The target is a YbaB/EbfC family nucleoid-associated protein from Glycomyces.

Target sequence: MDFPPIDPESARARLAQWKERTDQMAADTQALAAQVQALRVTATDPNGLAEITVDHTGSPVDLVFSSRIKRVPEEAAANAVLEAIRAAKIELAEQSREIVESTVGAESSAGNAFISGLKRQFGDDAEQEGRR

Starting binder sequence: SINEIFNLKFILDKFKEYAKIIPEIEELMEGKVNADRIKRLIKILEDIIKTDEDVDKEDIEFLLNYVKQLEEKYKKEE

Computed backbone of the complex, before any changes:
């Protein structure tokens, strides 16, 4: 207790425990990153004029218009696209959070770092828009 | 978006670094003793205890004390 000699087998047991935990956390982090990187999220504007699909970075990768787009002013069509992108980014943040909670739990170091990053990018950090 | 994936990569790199340290401690236990290696491992373990909130600090402190015990043995034999 107050530093009796540590026998080698006790040290090996503690090292094995640390190795097992480290390997598990690395595997969990890698699985989380892979699931996030595979995310594709589709959303529409409130009026259903534009449908945008974004990848895990929030970059648009697909756009589909309703046939009703032909009956609206160009400005309304442009606003519909911007609103669909906004909605898709919000949904991306929510689905990313759900993956973290279901895969590795919110208590893990990887989960906490990821959730903190989502809040900075998509959540209540709208006032901090300007990349920081 | 890319910065958040990058944060996960930093965390993964931390666990991969720990996985490299573990074999070095195993080599010390096998008698492959080197003064520079022992001192480096002591500092690494001390830094982990101070900075990493997710490790089991009792396990890391146990290993730190064991490496210090090996250092004392090495100094007496030299």
């Amino acid at each position: 207790m107050d530093f009796p000699p540590i026998d080698p087998e006790s040290a090996r047991a503690r090292l094995a425990q640390w190795k097992e935990r480290t390997d598990q956390m690395a595997a969990d982090t890698q699985a989380l990153a892979a699931q996030v990187q595979a995310l594709r999220v589709t959303a529409t504007d409130p009026n259903g004029l534009a449908e945008i699909t974004v990848d895990h970075t929030g970059s648009p990768v697909d756009l589909v218009f309703s046939s009703r787009i032909k009956r609206v002013p160009e400005e309304a069509a442009a606003n519909a696209v911007l609103e669909a992108i906004r909605a898709a980014k919000i949904e991306l943040a929510e689905q990313s959070r759900e993956i973290v909670e279901s895969t590795v739990g919110a208590e893990s170091s990887a989960g906490n770092a990821f959730i903190s990053g989502l809040k900075r990018q998509f959540g209540d950090d709208a006032e901090q828009e300007g990349r920081r | 978006s890319i910065n958040e994936i990058f944060n996960l990569k930093f965390i993964l790199d931390k666990f991969k670094e720990y996985a490299k340290i573990i074999p070095e401690i195993e080599e010390l236990m096998e008698g492959k003793v080197n003064a520079d290696r022992i001192k480096r491992l002591i500092k690494i373990l001390e830094d982990i205890i101070k900075t990493d909130e997710d490790v089991d600090k009792e396990d890391i402190e146990f290993l730190l004390n064991y490496v210090k015990q090996l250092e004392e043995k090495y100094k007496k034999e030299e």

All structures and binding outcomes here come from a predictive model, not from measurement.

## Step 1

Problem: What does I25S, in the binder's helix 2, do to the complex?

Solution: It is predicted to destabilize the complex severely. Ile25 rests against target Leu15, and with serine the model finds no reliable placement for the binder. A small polar side chain probably cannot cover that hydrophobic spot. The starting design remains the current lead.

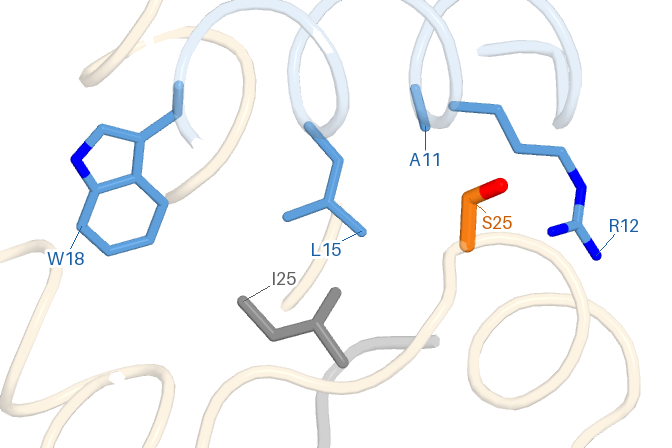
I25S overlaid on the earlier pose near target Leu15 and Trp18, with the old side chain gray, the new one orange and target residues blue. Only one of the repeated predictions is pictured each time, with dashes for its possible hydrogen bonds; the text counts only contacts that most of the models share.

## Step 2

Problem: How does the binder fare with Y18F and M29W in helix 2, D54Q in a loop and N65V in helix 4?

Solution: It is far less likely to bind, by the model, and the swaps are dropped. In the lead, Tyr18 meets target Trp18, Met29 meets target Ala11, Arg12 and Leu15, and Asp54 hydrogen-bonds to target Ser109, while Asn65 is peripheral. The variant has no convincing pose. Tryptophan's bulk or a lost hydrogen bond could be responsible.

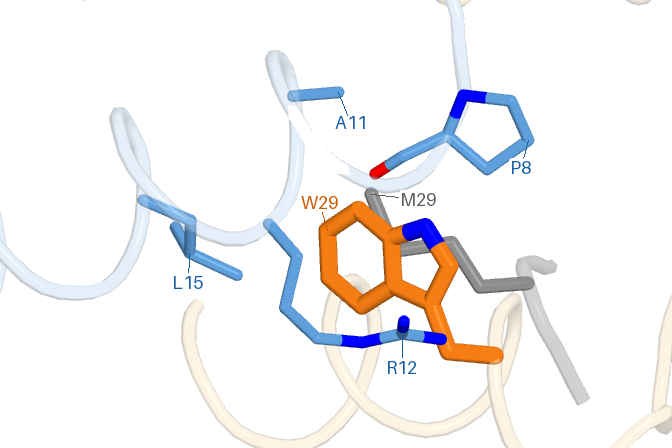
M29W beside target Pro8, Ala11, Arg12 and Leu15.

## Step 3

Problem: What follows from I11V, F15Y and Y18N, all in helix 2?

Solution: Predicted affinity is higher, and this becomes the current lead. On the target, position 11 trades Ala113 for Ser109 and keeps Ala110, Tyr15 keeps Met25 and Ala26 but leaves Thr22, and Asn18 still touches Trp18. Binder Lys14 gains a hydrogen bond to target Ser109, and Leu63 reaches target Ala11, though Met29 loses target Leu15. Smaller side chains may let the helix settle differently, but no swap earns individual credit.

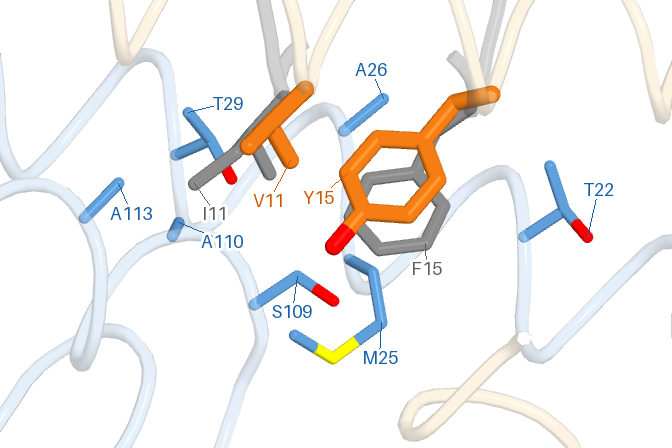
F15Y and I11V with target Thr22, Met25, Ala26, Ser109, Ala110 and Ala113.

## Step 4

Problem: Does E58S, in helix 4, matter?

Solution: Predicted affinity is essentially unchanged, so the lead stays. Glu58 only grazes target Arg14, and Ser58 hydrogen-bonds to it through the backbone. The negative charge here appears dispensable.

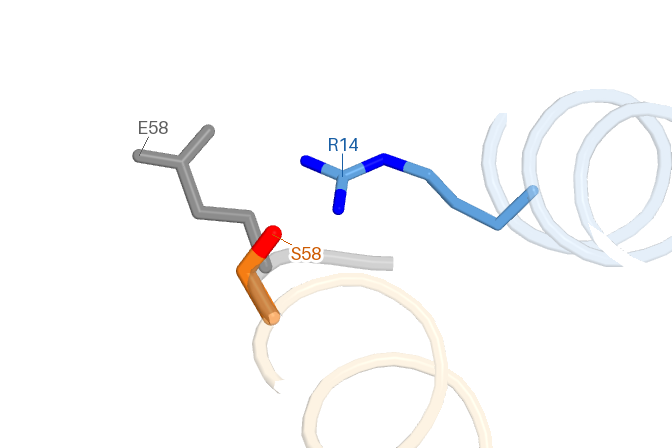
E58S next to target Arg14.

## Step 5

Problem: What happens with E4V in helix 1 plus D59W, I60D and N65Y in helix 4?

Solution: The model rates binding far less likely, and the set is discarded. Glu4 and Asn65 have little contact to lose, but Asp59 forms a salt bridge with target Arg14 and Ile60 lies against target Trp18. No dependable pose remains, plausibly because the swaps remove that charge pair and put a carboxylate against an aromatic ring.

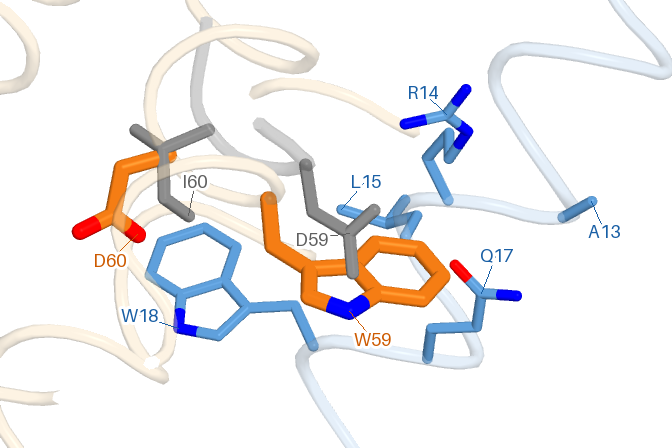
D59W and I60D overlaid on the earlier pose near target Arg14 and Trp18.

## Step 6

Problem: How does helix 4 respond to D59E, F62S, L63Q and Y66H?

Solution: Predicted affinity is much lower, and the lead is unchanged. Phe62, Leu63 and Tyr66 together cover a target strip including Ile6, Ala11, Arg14, Leu15 and Trp18. The model cannot place the variant with confidence. Glu59 retains the charge that pairs with target Arg14, so lost hydrophobic cover is the likelier cause.

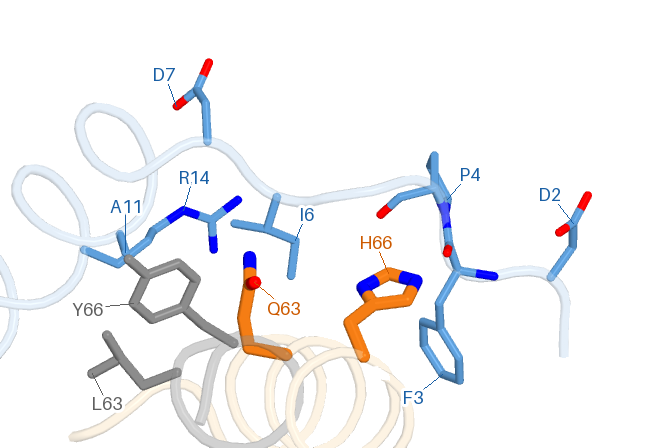
Y66H and L63Q overlaid on the earlier pose near target Ile6, Ala11 and Arg14.

## Step 7

Problem: What is the effect of I22S in helix 2?

Solution: The swap is predicted to destabilize the complex greatly and is not kept. Ile22 nestles among target Leu15, Trp18 and Lys19, whereas the serine variant has no reliable pose. This position seems to need substantial nonpolar bulk.

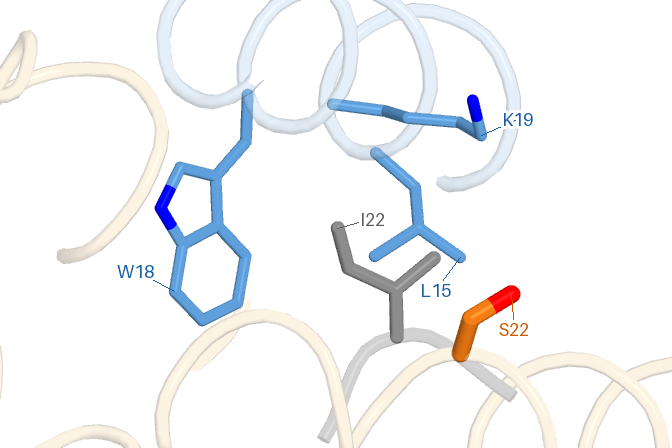
I22S overlaid on the earlier pose near target Leu15, Trp18 and Lys19.

## Step 8

Problem: What does I5K, in helix 1, change?

Solution: The binder is more likely to bind, by the model, and becomes the current lead. Neither isoleucine nor lysine touches the target consistently, so contacts do not explain the gain. Lysine may simply suit an exposed position better.

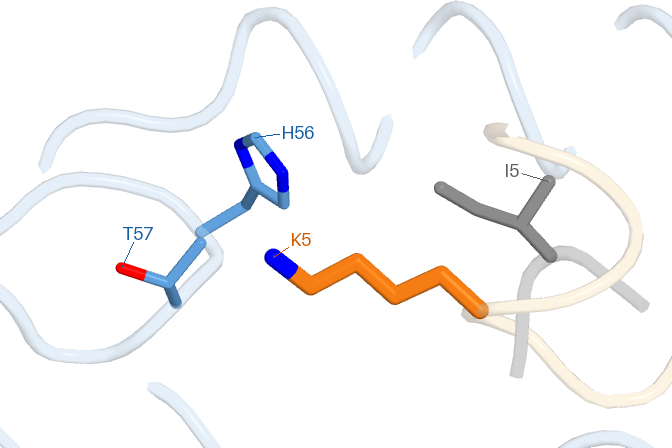
I5K near target His56 and Thr57.

## Step 9

Problem: What comes of L8R in helix 2 with D59M and L63N in helix 4?

Solution: Predicted affinity falls sharply, and the swaps are set aside. Leu8 fills a largely nonpolar target patch including Leu32, Ala33, Ala110 and Phe114, an awkward place for arginine's charge. Met59 cannot form the salt bridge to target Arg14, and Asn63 offers polarity to target Leu15 and Trp18. Any of these could explain why no convincing pose emerges.

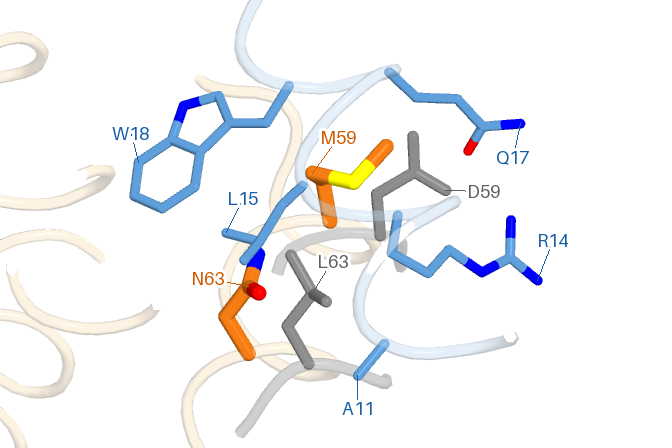
L63N and D59M overlaid on the earlier pose near target Arg14, Leu15 and Trp18.

## Step 10

Problem: How do I2V and N3K in helix 1, M29I in helix 2 and the loop swap E53K perform?

Solution: Together they are predicted to stabilize the complex, giving a new current lead. Position 2 extends from target Gln37 to Ala33, Val36 and His56 as well, and Ile29 adds target Pro8. Positions 3 and 53, previously marginal, now form hydrogen bonds: Lys3 with target Gln30, and Lys53 with target Asn112 and the Glu107 backbone. These gains apparently outweigh Phe62 losing target Ala11 and Tyr66 losing target Pro8, though their separate contributions are unknown.

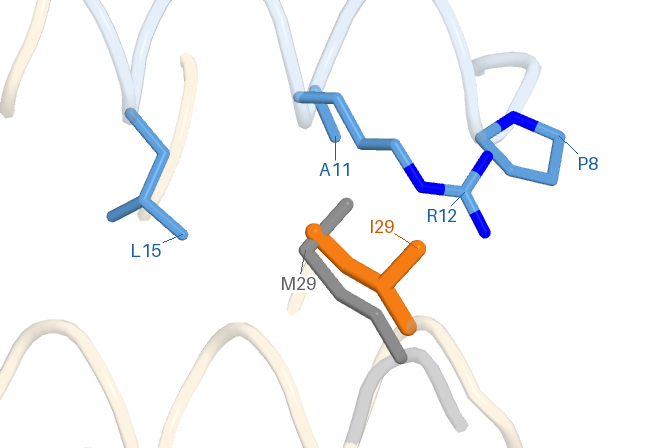
M29I among target Pro8, Ala11, Arg12 and Leu15.

## Step 11

Problem: What about V2T in helix 1 with E58F and Y66F in helix 4?

Solution: Predicted affinity is lower, so the lead holds. Thr2 loses valine's target contacts, binder Lys3 leaves target Gln30 and Ala33, and binder Phe6 leaves target Phe114. Phe58 now leans on target Arg14, while Phe66 keeps tyrosine's partners. A polar residue at position 2 may loosen helix 1.

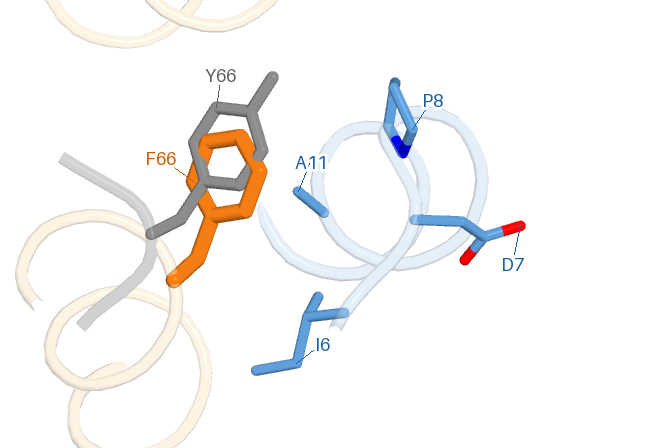
Y66F beside target Ile6, Pro8 and Ala11.

## Step 12

Problem: Does N65K, in helix 4, shift the prediction?

Solution: The variant is about as likely to bind, by the model, and is not adopted. Both side chains merely brush target Ile6, and small shifts in neighboring contacts bring no net benefit.

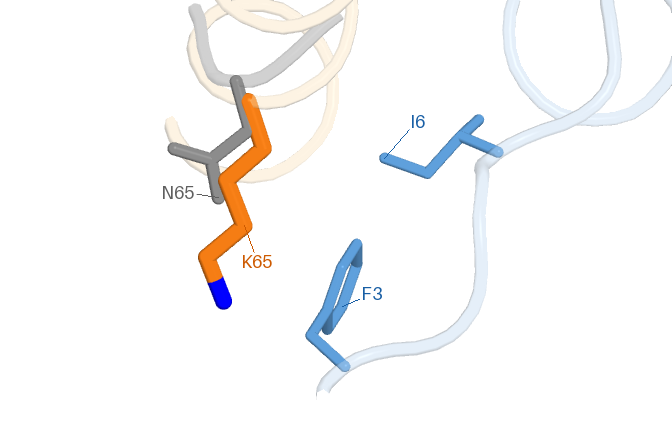
N65K near target Phe3 and Ile6.

## Step 13

Problem: What results from K5H and F6Y in helix 1 with Y66F in helix 4?

Solution: Predicted stability holds steady, and so does the lead. His5 and Tyr6 gain hydrogen bonds to target Gln121, perhaps too exposed to water to help. Tyr6 retains target Phe114, Gly117 and Leu118, and Phe66 retains target Ile6 and Ala11. This suggests Y66F is not the main problem in step 11.

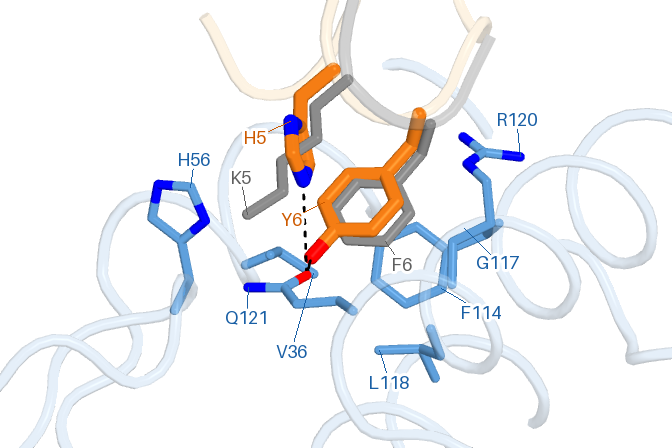
F6Y and K5H with target Phe114, Gly117, Leu118 and Gln121.

## Step 14

Problem: How do L8I and L12Y in helix 2 fare with the loop swap V55N?

Solution: They are predicted to destabilize the complex and are dropped. Ile8 shifts from target Thr29 and Ala33 toward Ala113 and Phe114, Tyr12 loses target Gln30, and position 55 stays marginal. Binder Lys14 and Lys53 lose their hydrogen bonds to target Ser109 and Asn112. The altered side-chain shapes may nudge helix 2 out of place.

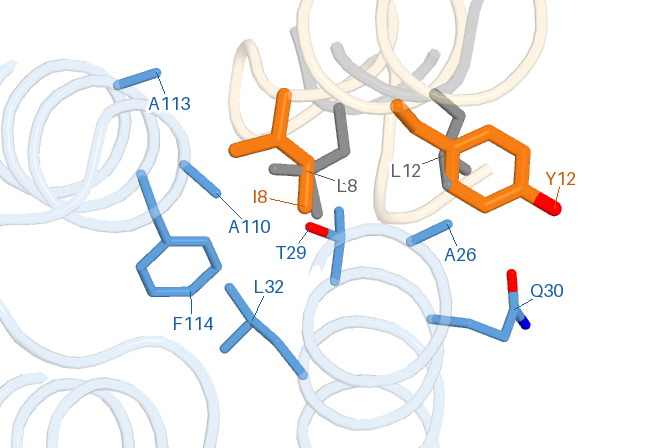
L8I and L12Y with target Thr29, Gln30, Leu32, Ala113 and Phe114.

## Step 15

Problem: What do K14A and I25T in helix 2 do alongside D59E and Y66E in helix 4?

Solution: Binding becomes far less likely, by the model, and the lead stands. No dependable pose is found. Ala14 cannot supply lysine's hydrogen bond to target Ser109, Thr25 brings polarity to target Leu15, and Glu66 replaces a ring lying on target Ile6 and Ala11. Glu59 lengthens the partner of target Arg14. Position 25 is a suspect, given step 1.

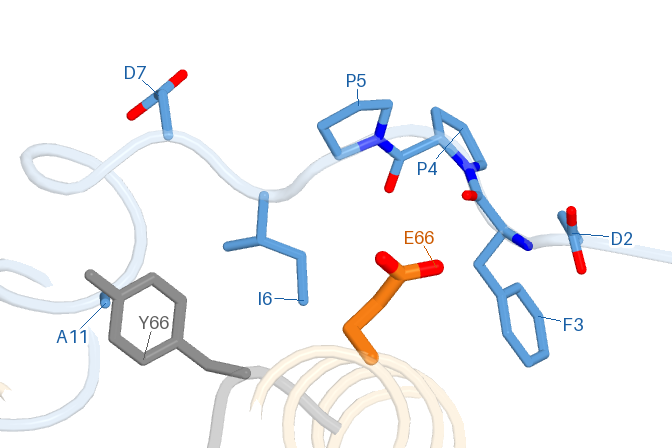
Y66E overlaid on the earlier pose near target Ile6 and Ala11.

## Step 16

Problem: What is the outcome of F6W in helix 1, I29H in helix 2, K53L in a loop and L63F in helix 4?

Solution: Predicted affinity is far lower, and none is kept. Trp6 leaves the target Phe114 patch for Ala113, His29 retains only target Arg12, and Leu53 loses lysine's hydrogen bonds. Phe63 keeps leucine's partners. Binder Val2 loses most of its contacts, hinting that tryptophan's bulk displaces helix 1, and new contacts with target Trp18 do not compensate.

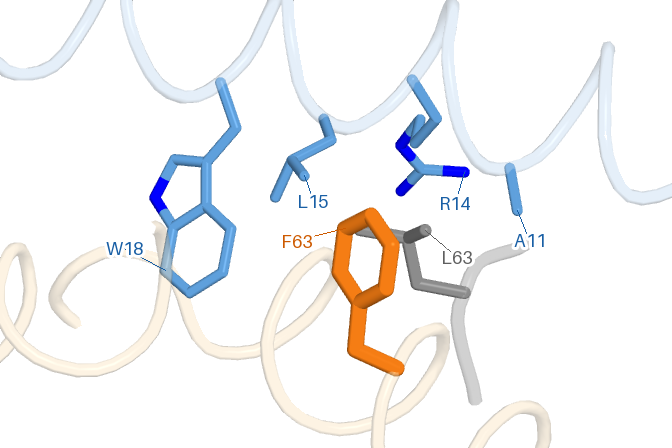
L63F against target Ala11, Arg14, Leu15 and Trp18.

## Step 17

Problem: Where do V2A in helix 1, I48L in helix 3 and F62D in helix 4 leave the binder?

Solution: It is less likely to bind, by the model, so the lead remains. Ala2 loses valine's contacts, and binder Lys3 and Phe6 slip as in step 11. Leu48 still meets target Trp18, while Asp62 keeps target Arg14 but gives up Ile6 and Ser10. Reduced nonpolar contact at positions 2 and 62 is a plausible cause.

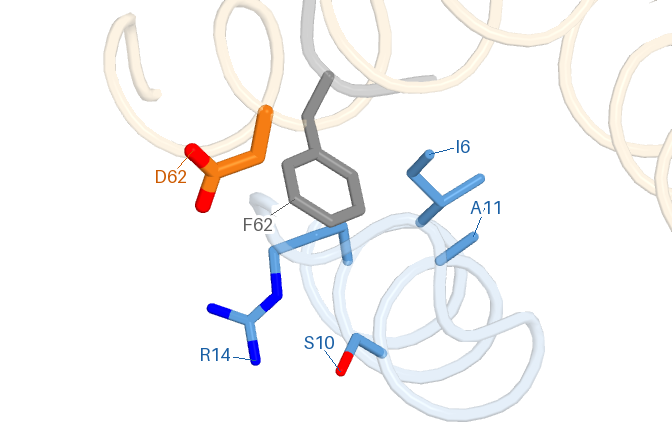
F62D near target Ile6, Ser10, Ala11 and Arg14.

## Step 18

Problem: What happens with K5E in helix 1 plus F62Q and L63D in helix 4?

Solution: The set is predicted to destabilize the complex strongly and is discarded. Lys5 hardly reaches the target, but Phe62 covers target Ile6, Ser10 and Arg14, and Leu63 covers target Ala11, Arg14, Leu15 and Trp18. The variant lacks a reliable pose, probably because polar and charged groups suit this surface poorly.

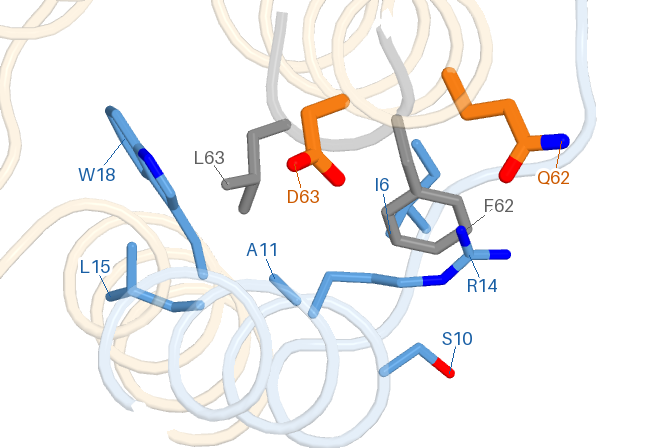
L63D and F62Q overlaid on the earlier pose near target Ile6, Arg14, Leu15 and Trp18.

## What the target wants

The best design is the lead from step 10, carrying I2V, N3K, I5K, I11V, F15Y, Y18N, M29I and E53K. Its interface is confidently modelled, and its predicted affinity is far higher than at the start.

Final binder sequence: SVKEKFNLKFVLDKYKENAKIIPEIEELIEGKVNADRIKRLIKILEDIIKTDKDVDKEDIEFLLNYVKQLEEKYKKEE

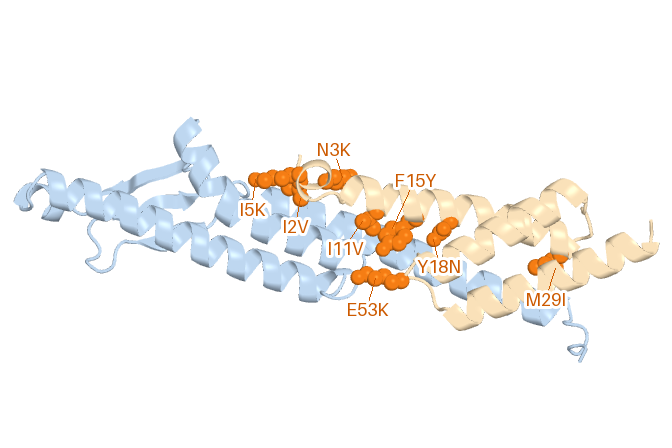
The final complex, with the target pale blue, the binder pale orange and side chains that differ from the start as orange spheres.

The predictions favor hydrophobic cover around target Leu15 and Trp18. The clearest evidence is for binder Ile22 and Ile25, where serine alone is very damaging. Binder Ile21, Leu45, Ile48, Ile60 and Leu63 complete that cluster.

Evidence elsewhere comes mostly from combined swaps. It favors aromatic rings at binder positions 62 and 66 over target Ile6, and nonpolar Val2, Phe6 and Leu8 against the target surface around Ala33, Val36 and Phe114. Favored polar pairings join binder Asp59 to target Arg14, binder Lys14 and Asp54 to target Ser109, binder Lys3 to target Gln30, and binder Lys53 to target Asn112.

Binder positions 58 and 65 appear tolerant, and lysine is preferred over isoleucine at 5. The predictions argue against polar or charged side chains in the hydrophobic patches, alanine or threonine at position 2, and possibly tryptophan at 6 or 29.